# A minibinder on the surface of a flavin reductase-like protein

The surface this binder covers runs from an exposed loop, along a helix bearing both charged and small nonpolar side chains, to a stretch of accessible backbone beside a tryptophan. It belongs to a flavin reductase like domain-containing protein from Eubacteriales.

Target sequence: MYNEYASEALQNLQKGAFLSVSNEEMDNTMTISWGSIGFYWGKPMFMVLVRYSRHTYTLLENSQQFSVSIPIDNDLKEALAKCGSLSGKDVNKWEVANITPISANNVNTKLVEECSLHYECKVVARMPLEKDMVSAEVFEKWYNNDNNHVLYYGEILGTYLK

The starting minibinder, 89 residues long: LSEEYGYQFFRISKMSKEEVEKAIKKIVKYMRDNKVEEKYVKEVVDLIRAGKVLVVVLEDGNAVVFTDDGLAYKYSKDGKELVFKPGDQ

A model of the two together, with the target as the first chain:
Amino acid sequence: MYNEYASEALQNLQKGAFLSVSNEEMDNTMTISWGSIGFYWGKPMFMVLVRYSRHTYTLLENSQQFSVSIPIDNDLKEALAKCGSLSGKDVNKWEVANITPISANNVNTKLVEECSLHYECKVVARMPLEKDMVSAEVFEKWYNNDNNHVLYYGEILGTYLK
Amino acid sequence: LSEEYGYQFFRISKMSKEEVEKAIKKIVKYMRDNKVEEKYVKEVVDLIRAGKVLVVVLEDGNAVVFTDDGLAYKYSKDGKELVFKPGDQ
Repeated sequence: MYNEYASEALQNLQKGAFLSVSNEEMDNTMTISWGSIGFYWGKPMFMVLVRYSRHTYTLLENSQQFSVSIPIDNDLKEALAKCGSLSGKDVNKWEVANITPISANNVNTKLVEECSLHYECKVVARMPLEKDMVSAEVFEKWYNNDNNHVLYYGEILGTYLK
Repeated sequence: LSEEYGYQFFRISKMSKEEVEKAIKKIVKYMRDNKVEEKYVKEVVDLIRAGKVLVVVLEDGNAVVFTDDGLAYKYSKDGKELVFKPGDQ
């Protein structure tokens, strides 16, 4: 069931997780800490946010598929820092972060092998944030630099715990 | 795969004292060659010698410094920028 691990997923998401997206030329991953798991348009959804400045934005607009790999019992703080700060356009994050790509089952991207919990998703909706779509407090804290998020709602095609 | 990208990285926390000093020379040269302000060059060297740096990545004219408190700073010709803080996105 899509919600079997949802509480554990969301609790650990705050500590950092890996959002992975691929194209014909590369497999990319970036650190995320925000998101939601819900039920929309009659299907289970994992919502993720990606800023326009991240290379992942360009990849995700093209591929419309992603995975979320969540560390549960494994301390990946250094890898999360590296994948949250470096661009896959400039460095091979898998090498620099010492994390292992393995093929996803339901989408054309990778999972982070070192993580315990994985979600495989197909984008069904995207919602770019504008100044007037968030409270003034949220805008001032997170979007005062004009580097907004796009919200991506991904239909959950697979959920795996190992 | 690092050969396809124009970058270097130094796992400072895994290095001997002698290796750290060699890495410092390379990092300093890179930062100076890329017009990073001297106060930041000194800051990075001081952090490395204080044992507070885990990794340094040199890429695209930048030095990205990962510190033992989970933060990452990018040093460039334009100054110093916090580029990672746990829990923020």

Every binding outcome here is computed from the interface of a predicted structure, and nothing is measured. Each trial makes one or two swaps in the parent, meaning the best design so far. Swaps always refer to binder residues.

## The binder's tail and aromatic contacts

Trial 1 makes the swap G87L. Predicted association with the target is strongly disfavored relative to the parent. G87, in the binder's tail, hydrogen bonds through its backbone to target W34, whereas the variant cannot be placed reliably on the target. Glycine fits tight spaces and allows unusual backbone angles, and leucine may fail on either count.

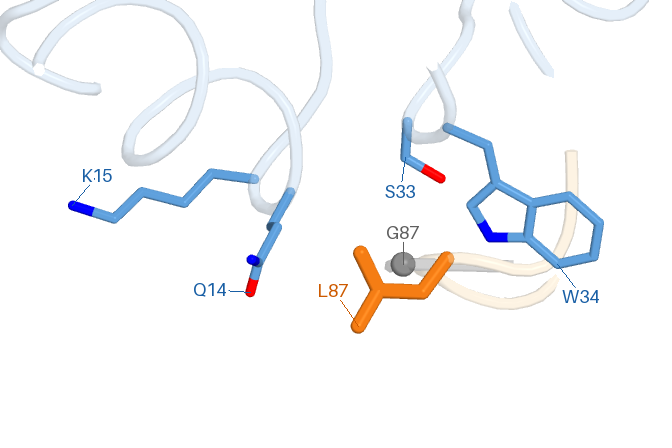
G87L near target S33 and W34, with the old side chain gray, the new one orange and target residues blue. Dashes in these pictures mark polar contacts in a single prediction; some don't hold up in repeat predictions, and the text doesn't count them.

Trial 2 pairs F9R with G87N. The target is expected to be bound far worse than by the parent. Binder F9 originally rests against target V96, and the variant has no dependable binding position. Arginine may spoil that nonpolar contact, or losing glycine may again be the trouble; the pair cannot separate these causes.

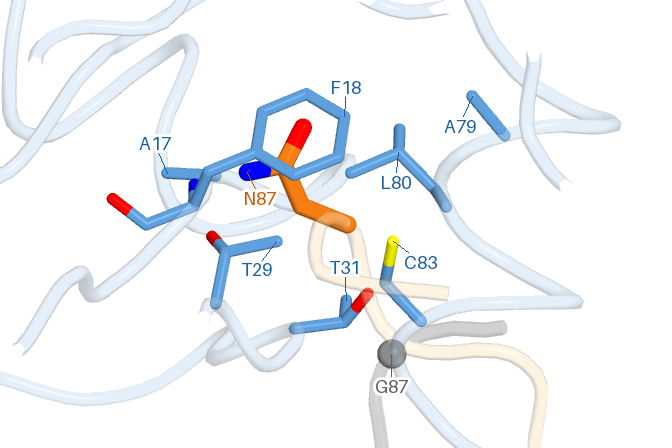
G87N, with the variant laid onto the parent's pose and target F18, T31, L80 and C83 among the residues drawn.

Trial 3 introduces Y7D, and predicted affinity is greatly reduced. The parent's tyrosine lies against target V91 and V96 and hydrogen bonds to target E95. The variant's placement is too uncertain to read contacts from, but aspartate plausibly covers the valines poorly while bringing negative charge toward a glutamate.

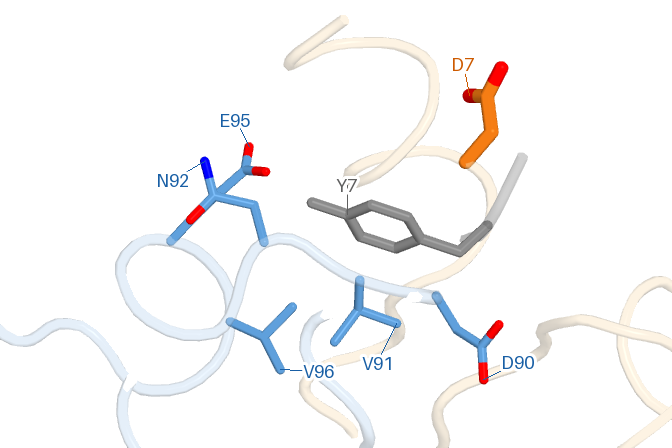
Y7D, with the variant laid onto the parent's pose, beside target V91, E95 and V96.

Trial 4 combines F84Q and D88N. For this binder, modelled association is heavily disfavored against the parent. Binder F84 nestles among target T31, L80, A81 and G84, and binder D88 leans on target W142. After the swaps, no convincing arrangement emerges. Losing the well-surrounded ring is a likely cause, though D88N may contribute.

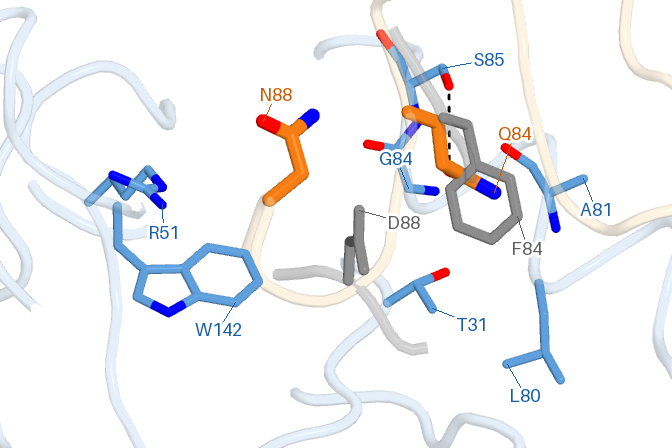
F84Q and D88N with target T31, L80, A81, G84 and W142.

## Around the target's exposed loop

Trial 5 makes L1Q, after which the target is predicted to be bound about as well as by the parent. Leucine only grazes target N92, and glutamine finds no lasting partner, so little seems at stake. The starting design remains the parent.

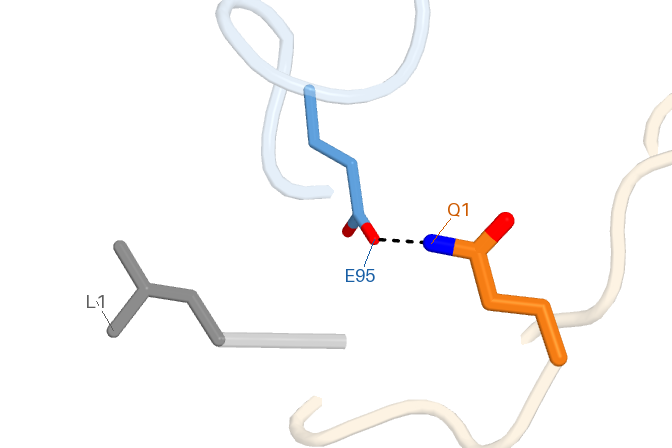
L1Q near target E95, with the old binder laid onto the new pose.

Trial 6 makes E59V, and computed affinity improves. On the binder's second strand, glutamate touches target V91 but sits close to the similarly charged target D90. Valine only brushes those two residues, and binder Y5 loses its contacts with target V91 and N92. Since the design improves despite less packing, relief of charge repulsion is the likely explanation. E59V is carried forward.

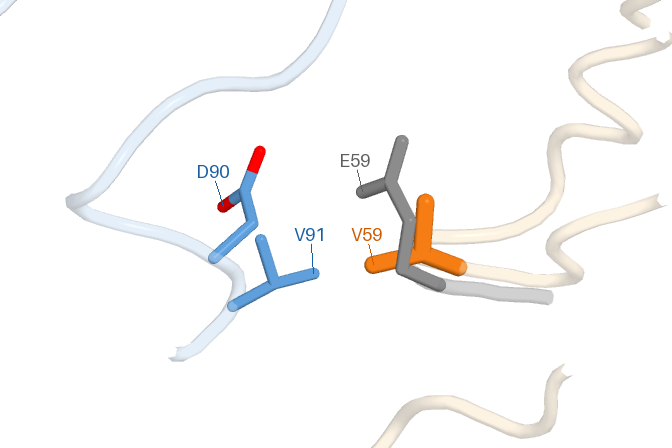
E59V beside target D90 and V91.

Trial 7 brings L1S together with F9L. Predicted association is favored over the parent. Residue 1, previously without a steady partner, now hydrogen bonds through its backbone to target E95. On the first strand, leucine keeps the contact phenylalanine made with target V96, so that contact needs no aromatic ring. Binder Y5 also recovers its hold on target V91 and N92. Neither swap can take sole credit, and both pass into the parent.

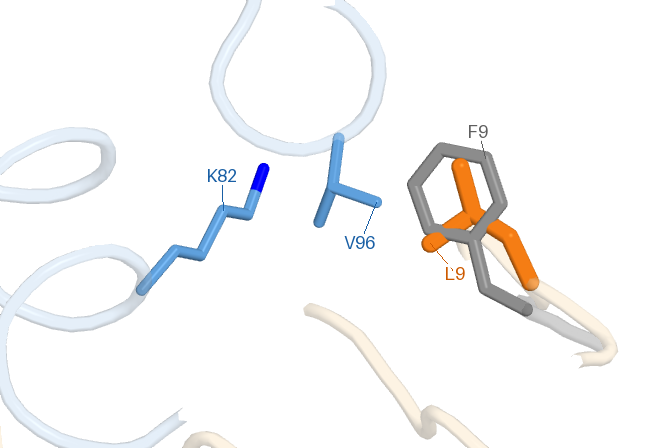
F9L with target K82 and V96.

## The target's charged helix

Trial 8 makes V55S, and the target is expected to be bound better than by the parent. Valine on the second strand lies against target K82, while serine hydrogen bonds to both E78 and K82 of that helix. The backbone of binder D68 gains a hydrogen bond to target K77, although binder F66 loses contact with target S85. A small hydroxyl probably suits this charged surface because it can both donate and accept hydrogen bonds. V55S is kept.

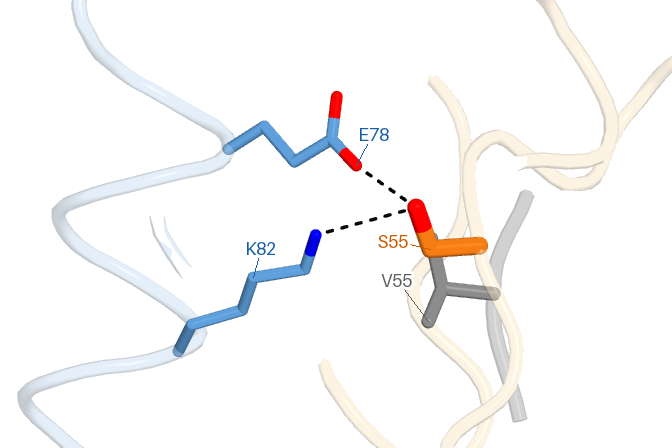
V55S beside target E78 and K82.

## The binder's N-terminal loop

Trial 9 introduces S2H, and predicted affinity is essentially unchanged. Serine has only glancing contact with target E95, whereas histidine bonds to it through both backbone and side chain. Meanwhile, binder Y5 loses contact with target K89. These changes may offset each other, and exposed hydrogen bonds often add little because they replace bonds to water. The parent keeps S2.

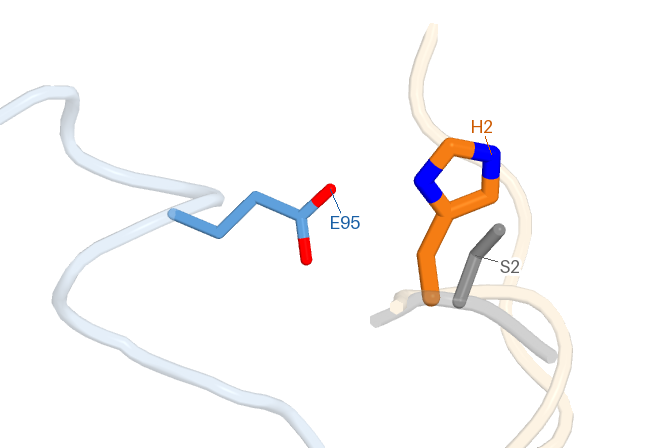
S2H next to target E95.

Trial 10 makes Y5F, with modelled association on par with the parent. Either ring lies along target K89, D90, V91 and N92. This suggests that the ring supplies the contact and the hydroxyl is dispensable. Y5 stays.

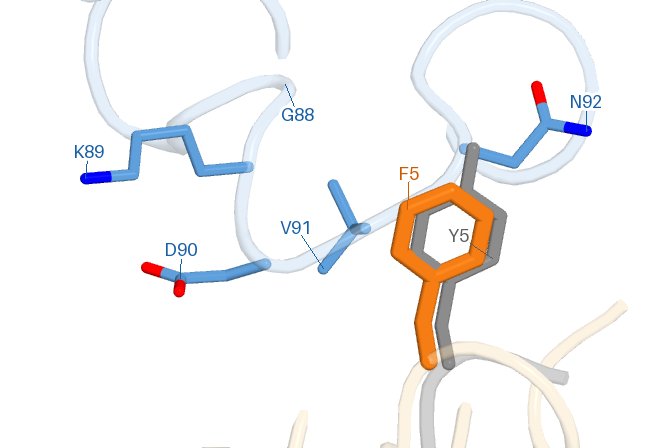
Y5F against the target loop from G88 to N92.

## The second strand and the tip of the tail

Trial 11 couples S55E with Q89H. Following these swaps, the target is predicted to be bound far worse than by the parent. Glutamate trades serine's hydrogen bonds for packing and a salt bridge with target K82. At the tail's tip, Q89 lies against target I32 and W34, hydrogen bonds to the backbone of target S33, W34 and L49, and bonds through its own backbone to target R51. Histidine makes only a backbone-to-backbone bond with target S33.

Elsewhere, binder V57 and F66 gain contacts with target L86 and S85, while binder Y5 and D68 lose those with target K89 and K77. The dismantled tail network plausibly outweighs the salt bridge, but neither swap is tested alone.

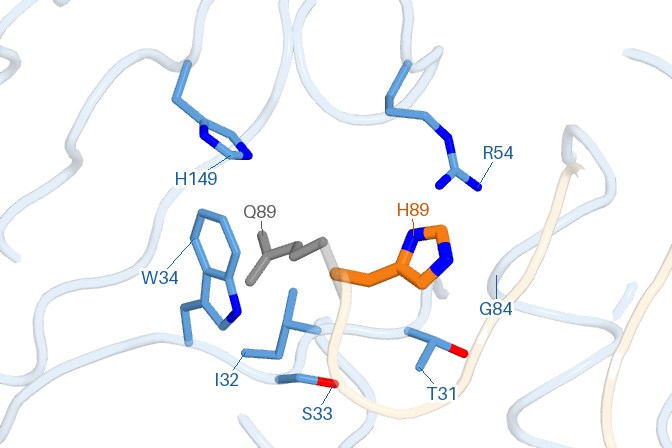
Q89H among target I32, S33, W34 and H149.

Trial 12 makes Q89N, leaving computed affinity about the same. The shorter amide preserves glutamine's contacts and adds side-chain and backbone hydrogen bonds to target H149. The backbone of binder D88 also bonds to target S33. Either amide seems able to satisfy the target's backbone here, and the extra bonds bring no clear gain. Q89 stays.

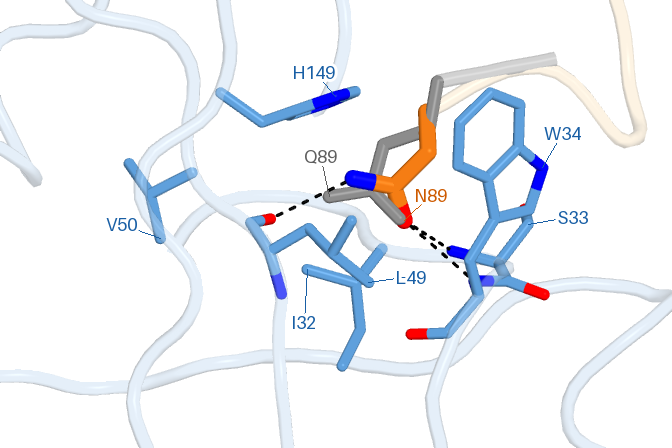
Q89N with target I32, S33, W34, L49 and H149.

## The binder's sheet and flanking loops

Trial 13 reverses a charge with R11D. Predicted association is level with the parent's. Arginine, on the first strand, bonds to the backbone of target E95 but sits near the positive target K82. Aspartate gives up that bond and lies near the negative target E78, while binder Y5 loses contact with target K89. One repulsion appears to replace another, and the swap is not kept.

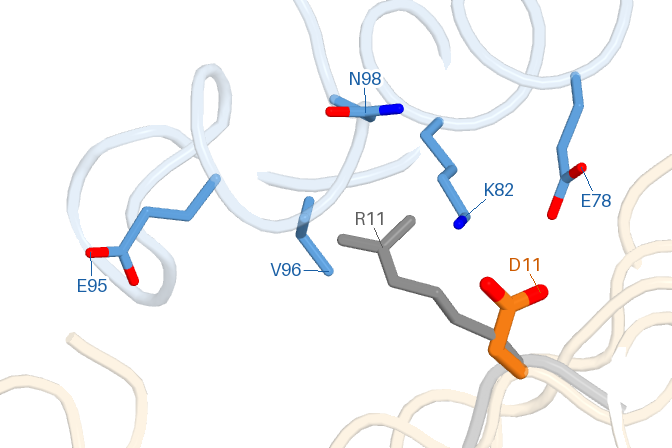
R11D near target E78, K82 and E95.

Trial 14 joins R11F with G70R, and the target is expected to be bound worse than by the parent. Phenylalanine removes the charge conflict but forfeits arginine's hydrogen bond, merely skimming target K82, E95 and V96. On the fourth strand, G70 hardly reaches target A81; its replacement presses against the like-charged target K77, and binder D68 loses its bond to that lysine. Crowding and repulsion there could explain the decline, though R11F may share the blame.

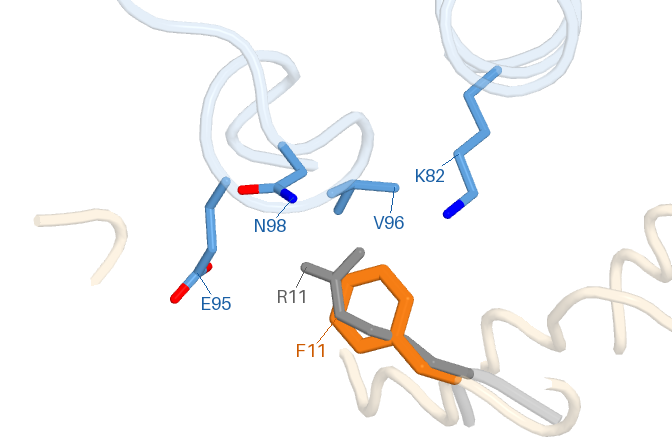
R11F with target K82, E95, V96 and N98.

Trial 15 combines Y7I and Q89L, and predicted affinity is reduced. Isoleucine keeps tyrosine's contact with target V91 but misses V96. Leucine rests against target T31 and I32 and bonds through its backbone to target R51 and H149, yet its side chain cannot reproduce glutamine's hydrogen bonds. Binder G87 gains a backbone bond to target S33, while binder Y5 slips off target K89 and D90. Thinner packing, the missing amide or both may be responsible, and the parent stands.

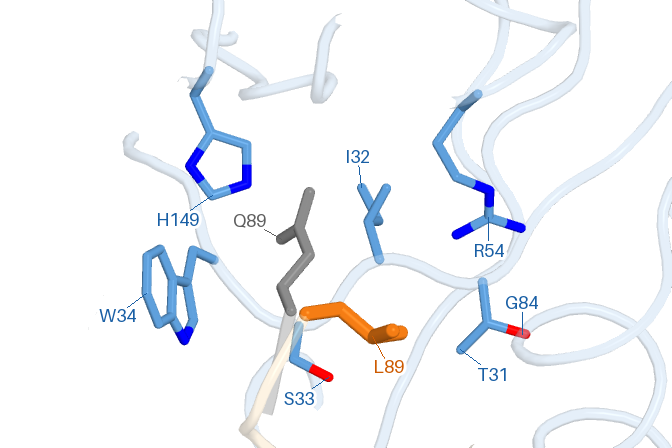
Q89L among target T31, I32, S33, W34 and H149.

## The interface as a whole

The best design is the one from trial 8. It carries L1S, F9L, V55S and E59V, has a confidently modelled interface, and is predicted to bind far better than the start.

Final sequence: SSEEYGYQLFRISKMSKEEVEKAIKKIVKYMRDNKVEEKYVKEVVDLIRAGKVLSVVLVDGNAVVFTDDGLAYKYSKDGKELVFKPGDQ

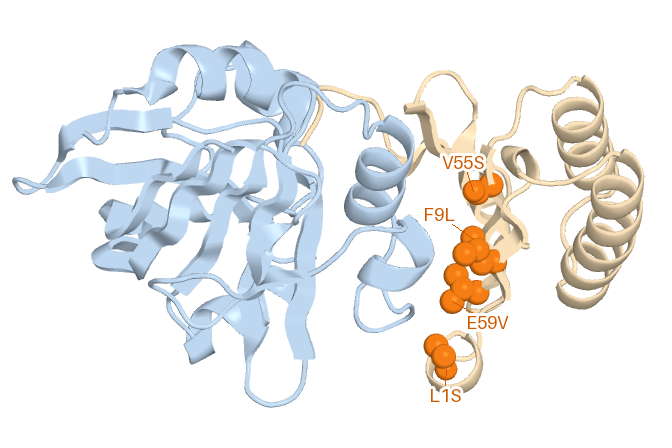
The final complex, with the target pale blue, the binder pale orange and side chains that differ from the start as orange spheres.

The predictions favor a binder tail with glycine at 87 and an amide, glutamine or asparagine, at 89 to meet the target's backbone. They also support keeping F84 in its largely nonpolar niche, although that evidence comes from paired swaps. Binder V64 and F66 cover target L86 in the model, but alternatives go untested.

Toward the other end, the predictions favor an aromatic ring at binder position 5, tyrosine at 7 over the target's valines, and a nonpolar residue such as leucine at 9, here accompanied by serine at 1. Position 59 does better with neutral valine than with an acid beside target D90, and position 55 with a small hydroxyl that reaches target E78 and K82. The changes to avoid are a larger residue at 87, an acid at 7 and, less certainly, loss of the amide at 89 or a bulky positive side chain at 70. Extra hydrogen bonds alone do not ensure better predicted binding.